# Side-chain chemistry at the interface of a minibinder with DarP

Arginine makes a demanding surface to bind, because its charged tip needs polar partners while its hydrocarbon stem offers nonpolar contact. The site considered here, on the gammaproteobacterial ribosomal maturation protein DarP, mixes several arginines with hydrophobic, polar and acidic residues on a largely helical framework.

Target sequence: MNRPDDPDSAELAPQGPSKSQLKRDAHALQALGETLVALPAAQLAQVPLTEALREAIEQCRRITAHGGRYRQMQYIGKLMRGIDPAPIRAVLARFDATSAEARRRQHQVERWVEALVAGDEAVLGAFFDAHPHVDRQHLRTLARNAARELAAGRPPKARRELFRCLRDAAFGNEPLSDA

Starting binder, 64 residues: DDEDEVIDEAQRLKEELRGDDSPAARRAKTQFATILIFGNASLASLRSVRDLLQRLVEEYRASQ

Predicted starting complex, target first:
């Protein structure tokens, strides 16, 4: 019938978390608090925080001395143990997806900037074929001006404008995923 | 223009961190990427990212 060593028969009731589990949970909440302190202000504003936790995080962001920040981080960790972190983690996951896409787009636009400045005709042809509405002469003028700015040690005004034009041409109409 | 100057400073600082793949440096670079790509950050947010990059560059230089 049943074997005496059936592993599924060993635990019938929920047990409280082990000592190791409590330590991992506390460490995870501390790390979550550190993540919240490091967020840009616009992102932090979107996170569903209690009033007390929001005030503690904002205070930590104003502290520059290491000792004071450390003590404030310990206090934040204490507050984190008193809340349900699931809504916070859901918002952070959405930010992570958005942030990964932003890095991908920045990297791609920077590759196009470099190709335009270098005059790489294969990359340029592929870009213009994929983005037929872009003003080719304007982009080429910006690329030449960007090269001159760099050579002269001037502020990179044309490079900034080139980046923006390429960003808008390639990504200006693509909404982010819901995450 | 104050915004353009802060962008230029942040870009220089990010380039100094090219060799720093630490989690903190990656997070700061990502915050800057988000501002550049979506273009909707306040000047205060942009300055905050520039200041973060500056602290990380100082730490990186000290570690060399």
């Amino acid at each position: 019938m049943n074997r005496p060593d059936d592993p599924d028969s060993a635990e019938l009731a929920p047990q409280g978390p082990s000592k190791s589990q409590l330590k991992r949970d506390a460490h995870a909440l501390q790390a979550l608090g550190e993540t919240l302190v490091a967020l840009p202000a616009a992102q932090l504003a979107q996170v569903p925080l209690t009033e007390a936790l929001r005030e503690a995080i904002e205070q930590c962001r104003r502290i520059t001395a290491h000792g004071g920040r450390y003590r404030q981080m310990q206090y934040i960790g204490k507050l984190m143990r008193g809340i349900d972190p699931a809504p916070i983690r859901a918002v952070l996951a959405r930010f992570d997806a958005t942030s990964a896409e932003a890095r991908r787009r920045q990297h791609q636009v920077e590759r196009w900037v470099e190709a335009l400045v270098a005059g790489d005709e294969a990359v340029l042809g592929a870009f213009f074929d994929a983005h037929p509405h872009v003003d080719r002469q304007h982009l080429r003028t910006l690329a030449r001006n960007a090269a001159r700015e760099l050579a002269a040690g001037r502020p990179p005004k044309a490079r900034r404008e080139l980046f923006r034009c390429l960003r808008d041409a390639a990504f200006g109409n693509e909404p982010l995923s819901d995450a | 223009d104050d915004e353009d100057e802060v962008i230029d400073e942040a870009q220089r600082l990010k380039e100094e961190l090219r060799g720093d793949d630490s989690p903190a440096a990656r997070r700061a670079k990502t915050q800057f990427a988000t501002i550049l790509i979506f273009g909707n950050a306040s000047l205060a947010s942009l300055r905050s990212v520039r200041d973060l990059l500056q602290r990380l560059v100082e730490e990186y230089r000290a570690s060399q």

On the binder's first helix, Asp4 and Asp8 pair with target Arg160, Asp4 also reaches Arg164, and Lys14 pairs with Glu110. On its second helix, Thr30, Ala33, Leu36, Ile37 and Phe38 lie against a target surface that includes Ala102, Arg103, Gln106 and Phe163.

Every structure and verdict below comes from computation, with no laboratory measurement behind it. Each design applies one or more swaps to the incumbent, the best binder so far, and is compared with it.

## 1. Position 33

Swapping alanine 33 to glutamine is a predicted loss. The alanine nestles against target Ala102, Arg103 and Gln106, whereas the glutamine meets Ala31 and hydrogen-bonds to Glu34 in a different binding arrangement. The original pocket probably has little room beyond a methyl group. The starting binder remains the incumbent.

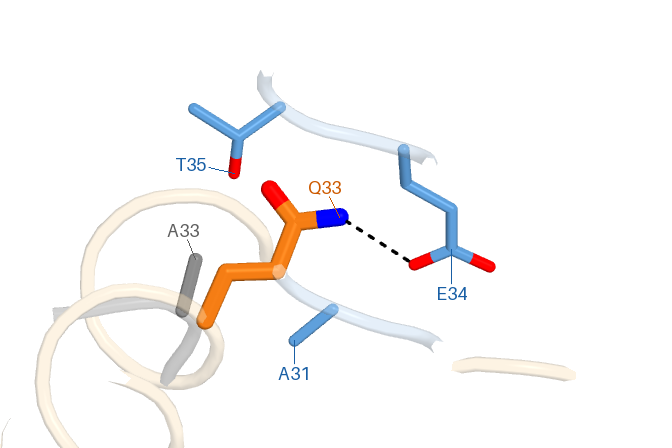
Alanine 33 to glutamine, overlaid near target Ala31 and Glu34, with the old side chain gray, the new one orange and target residues blue. Throughout, dashed lines are the polar contacts of just the one model drawn; some don't hold up in repeat predictions, and the text doesn't count them.

## 2. Positions 31 and 38

With glutamine 31 to phenylalanine and phenylalanine 38 to histidine, the binder is predicted to bind far worse, and no reliable complex emerges. Gln31 has no stable target contact to lose, but Phe38 covers target Thr98, Ala102 and Leu176. A more polar ring may suit that patch poorly, although either swap could be responsible.

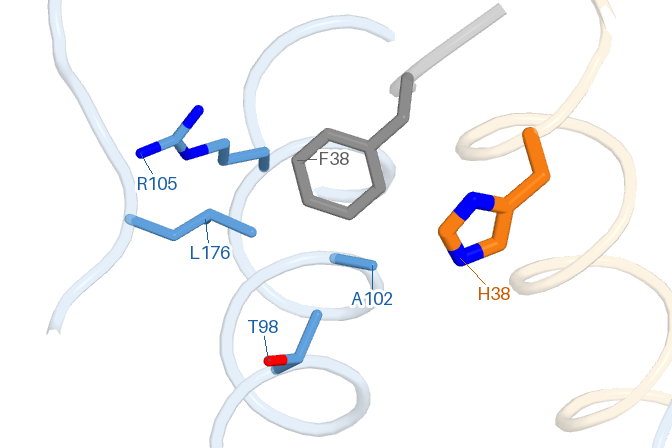
Phenylalanine 38 to histidine, overlaid near target Thr98, Ala102 and Leu176.

## 3. Position 7

Changing isoleucine 7 to tryptophan is computed to be favorable. The isoleucine only grazes target Arg160 and Arg164, while the tryptophan rests against both and reaches Phe163. Its broad indole ring plausibly fills unused space, offering a surface suited to arginine and aromatic neighbors alike. This design becomes the incumbent.

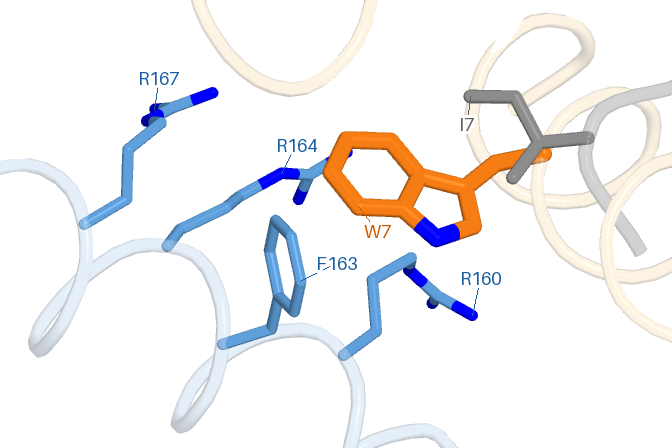
Isoleucine 7 to tryptophan, with target Arg160, Phe163 and Arg164.

## 4. Positions 8 and 36

For aspartate 8 to glutamate with leucine 36 to methionine, predicted affinity falls. Met36 preserves the leucine's contacts, but Glu8 loses the salt bridge to target Arg160. Binder Glu3 picks up that arginine, while Asp4 and Trp7 both lose Arg164. The longer acid may disturb this network, though the methionine cannot be excluded as a cause.

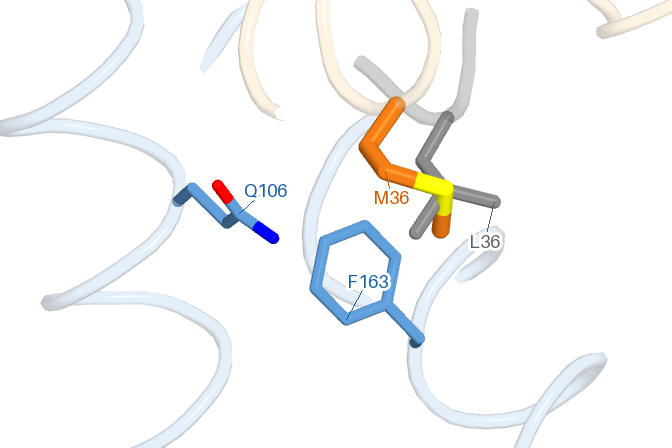
Leucine 36 to methionine, with target Gln106 and Phe163.

## 5. Positions 11 and 40

Glutamine 11 to histidine, together with asparagine 40 to glutamine, is predicted to be damaging. Gln11 brushes target Glu110, whereas His11 lies against target His27 in a repositioned complex. Loop position 40 has no lasting target contact with either side chain. Such sparse contacts do not explain the move.

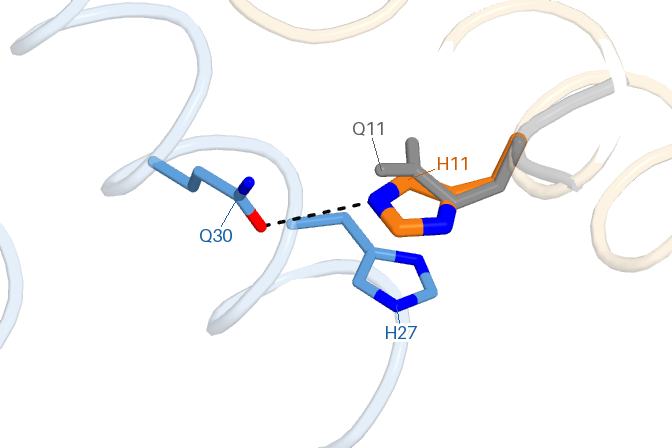
Glutamine 11 to histidine, overlaid near target His27 and Gln30.

## 6. Positions 8, 29 and 33

Combining aspartate 8 to asparagine, lysine 29 to tyrosine and alanine 33 to arginine gives a large predicted loss, with no dependable placement of the binder. Asparagine removes a charge that pairs with target Arg160, and arginine would bring bulk and like charge beside target Arg103, which Lys29 only skims. Crowding at position 33 would agree with design 1, but is not isolated here.

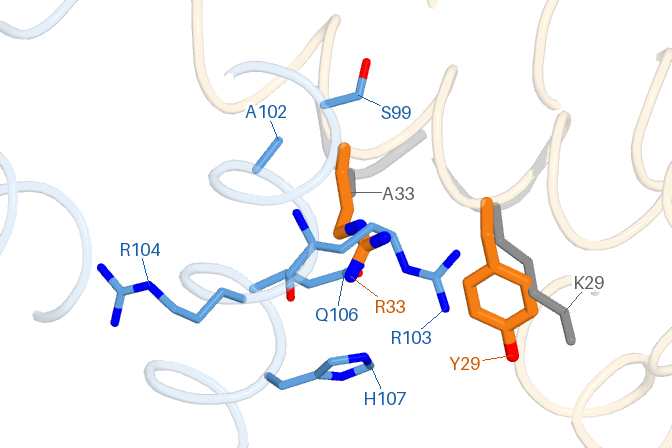
Alanine 33 to arginine and lysine 29 to tyrosine, overlaid near target Ala102, Arg103 and Gln106.

## 7. Positions 11 and 27

The pairing of glutamine 11 to methionine and arginine 27 to glutamate is predicted to be advantageous. Position 11 still only brushes target Glu110, position 27 has no persistent partner, and Trp7 gives up Arg164, so contacts do not account for the gain. A more negative binder might suit this arginine-rich site, but that is conjecture. Both swaps are carried forward.

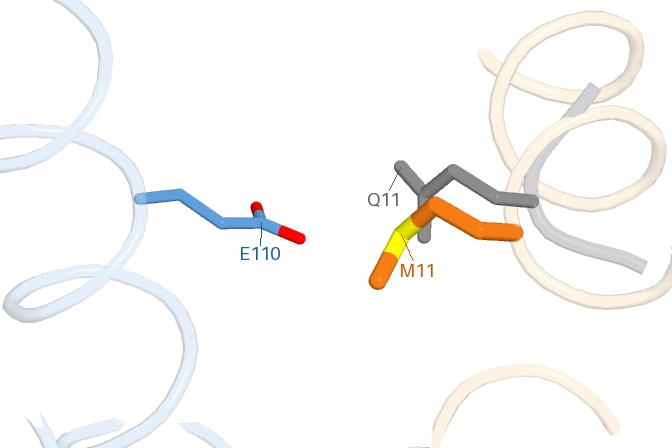
Glutamine 11 to methionine, with target Glu110.

## 8. Positions 4, 11 and 38

After aspartate 4 to leucine, methionine 11 to phenylalanine and phenylalanine 38 to leucine, predicted affinity falls steeply. The binder docks differently, and none of the new side chains holds a target contact. Leucine cannot reproduce Asp4's salt bridges to target Arg160 and Arg164, and it offers less surface than Phe38. Either change could contribute.

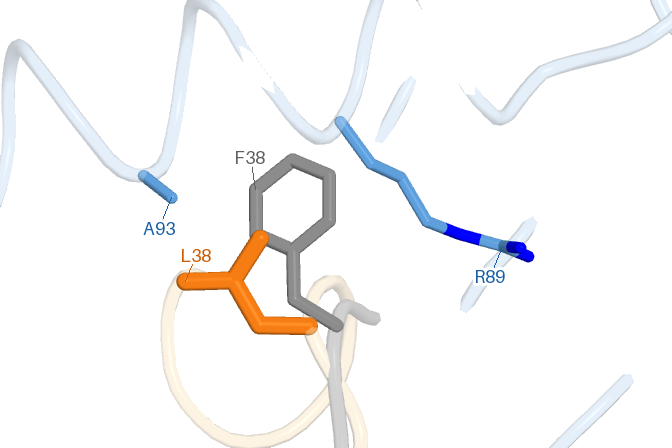
Phenylalanine 38 to leucine, overlaid near target Arg89 and Ala93.

## 9. Positions 34, 58 and 60

Threonine 34 to arginine, glutamate 58 to alanine and tyrosine 60 to histidine together yield a predicted gain. Thr34 makes only glancing contact with target Ser99 and Ala102, whereas Arg34 hydrogen-bonds to Thr98 and Ser99. Binder Gln31 also gains contact with target Pro40. Positions 58 and 60, on the third helix, do not engage the target, making the arginine's long reach a likely but unproven explanation. All three swaps enter the incumbent.

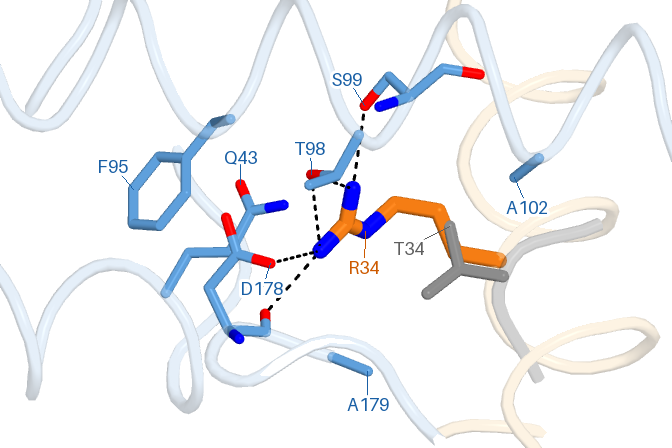
Threonine 34 to arginine, with target Thr98, Ser99 and Ala102.

## 10. Positions 30, 36 and 38

The combination of threonine 30 to serine, leucine 36 to valine and phenylalanine 38 to leucine is computed to be strongly unfavorable, leaving the complex uncertain. In the incumbent, Thr30 touches target Ser99 and hydrogen-bonds to Arg103, Leu36 meets Gln106 and Phe163, and Phe38 covers Ala102, Leu176 and Ala179. Every swap shrinks a contacting side chain, suggesting a cumulative loss of packing.

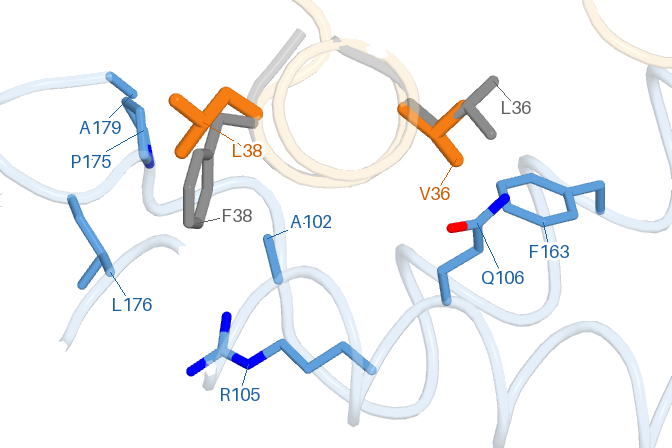
Phenylalanine 38 to leucine and leucine 36 to valine, overlaid near target Gln106, Phe163 and Leu176.

## 11. Position 14

With lysine 14 to leucine alone, the binder is predicted to bind worse. The salt bridge to target Glu110 gives way to a faint contact with Gln106, and Trp7 loses Phe163. Binder Glu15 no longer sits close to the like charge of Glu110, but any relief is insufficient. Position 14 appears to benefit from a positive charge.

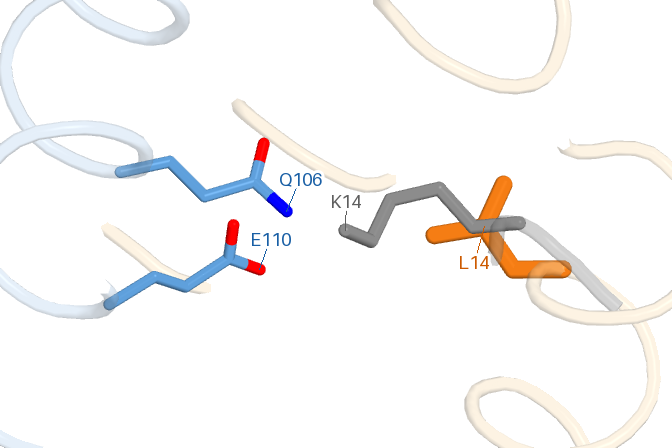
Lysine 14 to leucine, with target Gln106 and Glu110.

## 12. Positions 7, 8 and 34

A large predicted loss follows tryptophan 7 to isoleucine, aspartate 8 to serine and arginine 34 to isoleucine. Ile7 keeps target Arg160 but misses Phe163, Ser8 reduces the Arg160 salt bridge to a hydrogen bond, and Ile34 touches Ser99 without the arginine's hydrogen bonds. Reversing the swap from design 3 probably explains part of the decline.

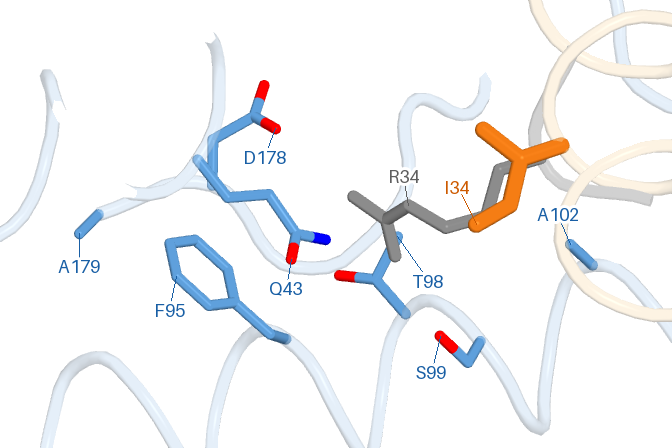
Arginine 34 to isoleucine, with target Thr98 and Ser99.

## 13. Positions 8 and 36

Aspartate 8 to tyrosine with leucine 36 to isoleucine is predicted to be severely damaging. The binder relocates: Tyr8 grazes target Lys23 instead of pairing with Arg160, and Ile36 trades Gln106 and Phe163 for His27, Ala28 and Ala31. Both the missing charge and isoleucine's branching near the backbone could disfavor the original fit.

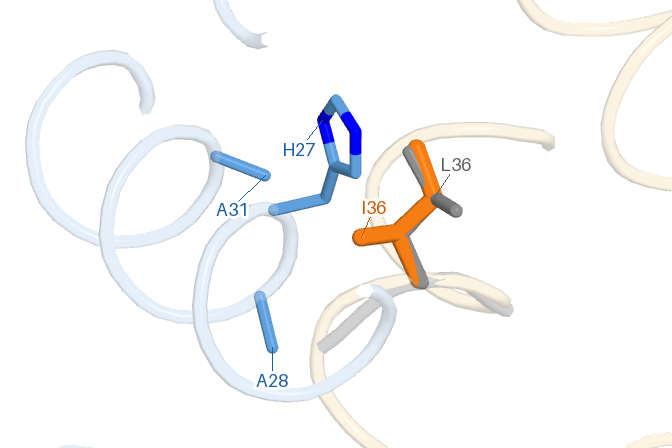
Leucine 36 to isoleucine, overlaid near target His27, Ala28 and Ala31.

## 14. Positions 7, 8 and 37

With tryptophan 7 to arginine, aspartate 8 to glutamate and isoleucine 37 to leucine, predicted affinity falls sharply. In the altered complex, Arg7 sits by target Arg24 and His27, and Glu8 pairs with Lys23. Position 37 leaves target Ala102, Arg105 and Gln106 for Ala31, Leu32 and Thr35. Repulsion between Arg7 and target Arg160 may discourage the original placement.

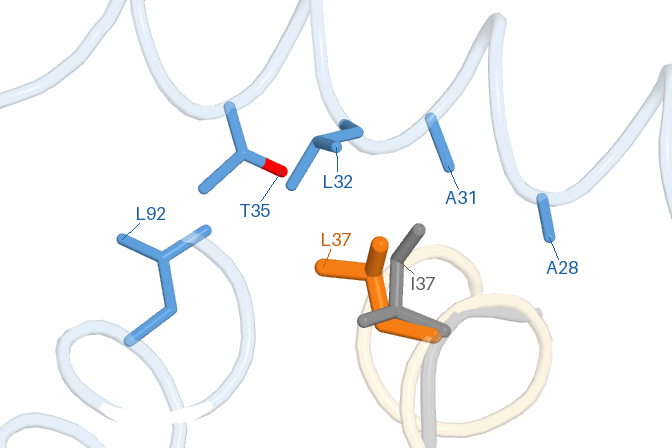
Isoleucine 37 to leucine, overlaid near target Ala31, Leu32 and Thr35.

## 15. Positions 15, 31 and 37

The design carrying glutamate 15 to lysine, glutamine 31 to glutamate and isoleucine 37 to glutamine is predicted to bind much worse, and its position is unresolved. Lysine should in principle suit target Glu110. However, Glu31 would set a charge beside target Pro40, and Gln37 would put an amide where isoleucine packs against Ala102, Arg105 and Gln106. These costs may outweigh any benefit.

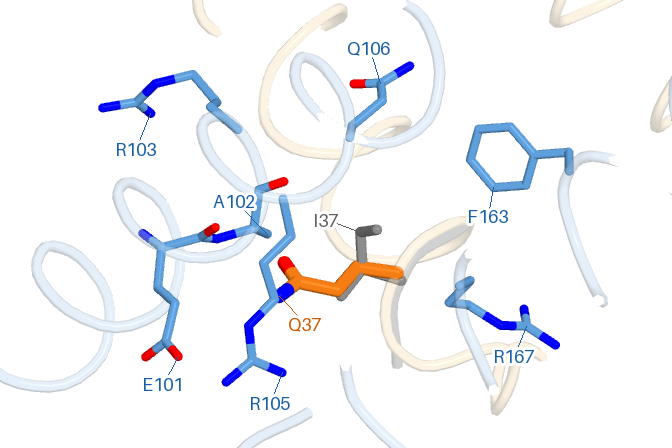
Isoleucine 37 to glutamine, overlaid near target Ala102, Arg105 and Gln106.

## 16. Positions 7, 8 and 15

Tryptophan 7 to glutamate, aspartate 8 to serine and glutamate 15 to arginine are jointly computed to be unfavorable. The binder shifts, with Glu7 hydrogen-bonded to target His27, Ser8 to Lys23, and Arg15 left without a partner. An acid at position 7 apparently cannot compensate for losing both the indole and Asp8 near target Arg160.

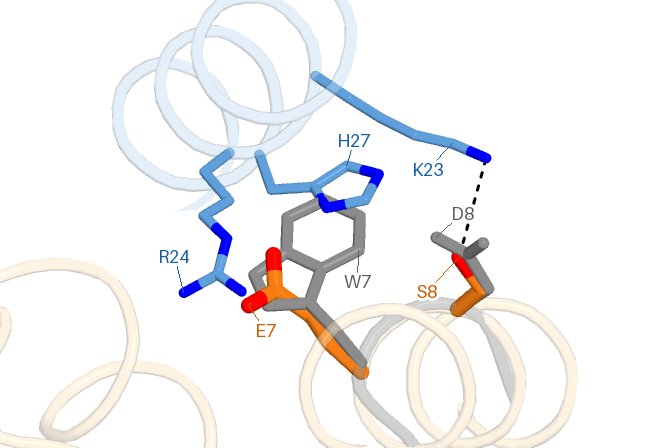
Tryptophan 7 to glutamate and aspartate 8 to serine, overlaid near target Lys23, Arg24 and His27.

## What the predictions favor

Design 9 is the best overall, predicted to bind far better than the start through a confidently modelled interface. It carries Trp7, Met11, Glu27, Arg34, Ala58 and His60.

Its sequence is: DDEDEVWDEAMRLKEELRGDDSPAAREAKTQFARILIFGNASLASLRSVRDLLQRLVAEHRASQ

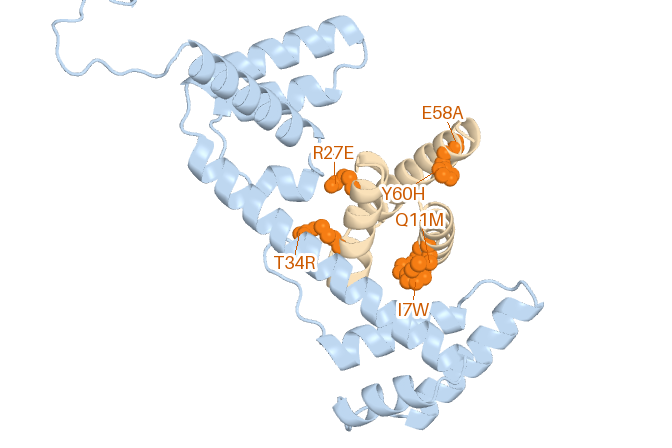
The final complex, with the target pale blue, the binder pale orange and side chains that differ from the start as orange spheres.

On the first helix, the predictions favor tryptophan at position 7 against target Arg160 and Phe163, and lysine at 14 opposite Glu110, each supported by a single swap. They also favor aspartates at 4 and 8 beside the target's arginines. Every design replacing Asp8 is a predicted loss, although each contains other swaps.

On the second helix, they favor a small residue at 33, snug hydrophobic packing from Leu36, Ile37 and Phe38, and hydrogen bonds from Thr30 to target Arg103 and from Arg34 to Thr98 and Ser99. Only position 33 is tested alone.

The changes to avoid are bulk at 33, removal of the paired charges, and smaller or more polar replacements at 7 and 36 to 38. Even conservative swaps at the contacting positions warrant caution, since the modelled fit appears to depend on side-chain length and shape as well as charge.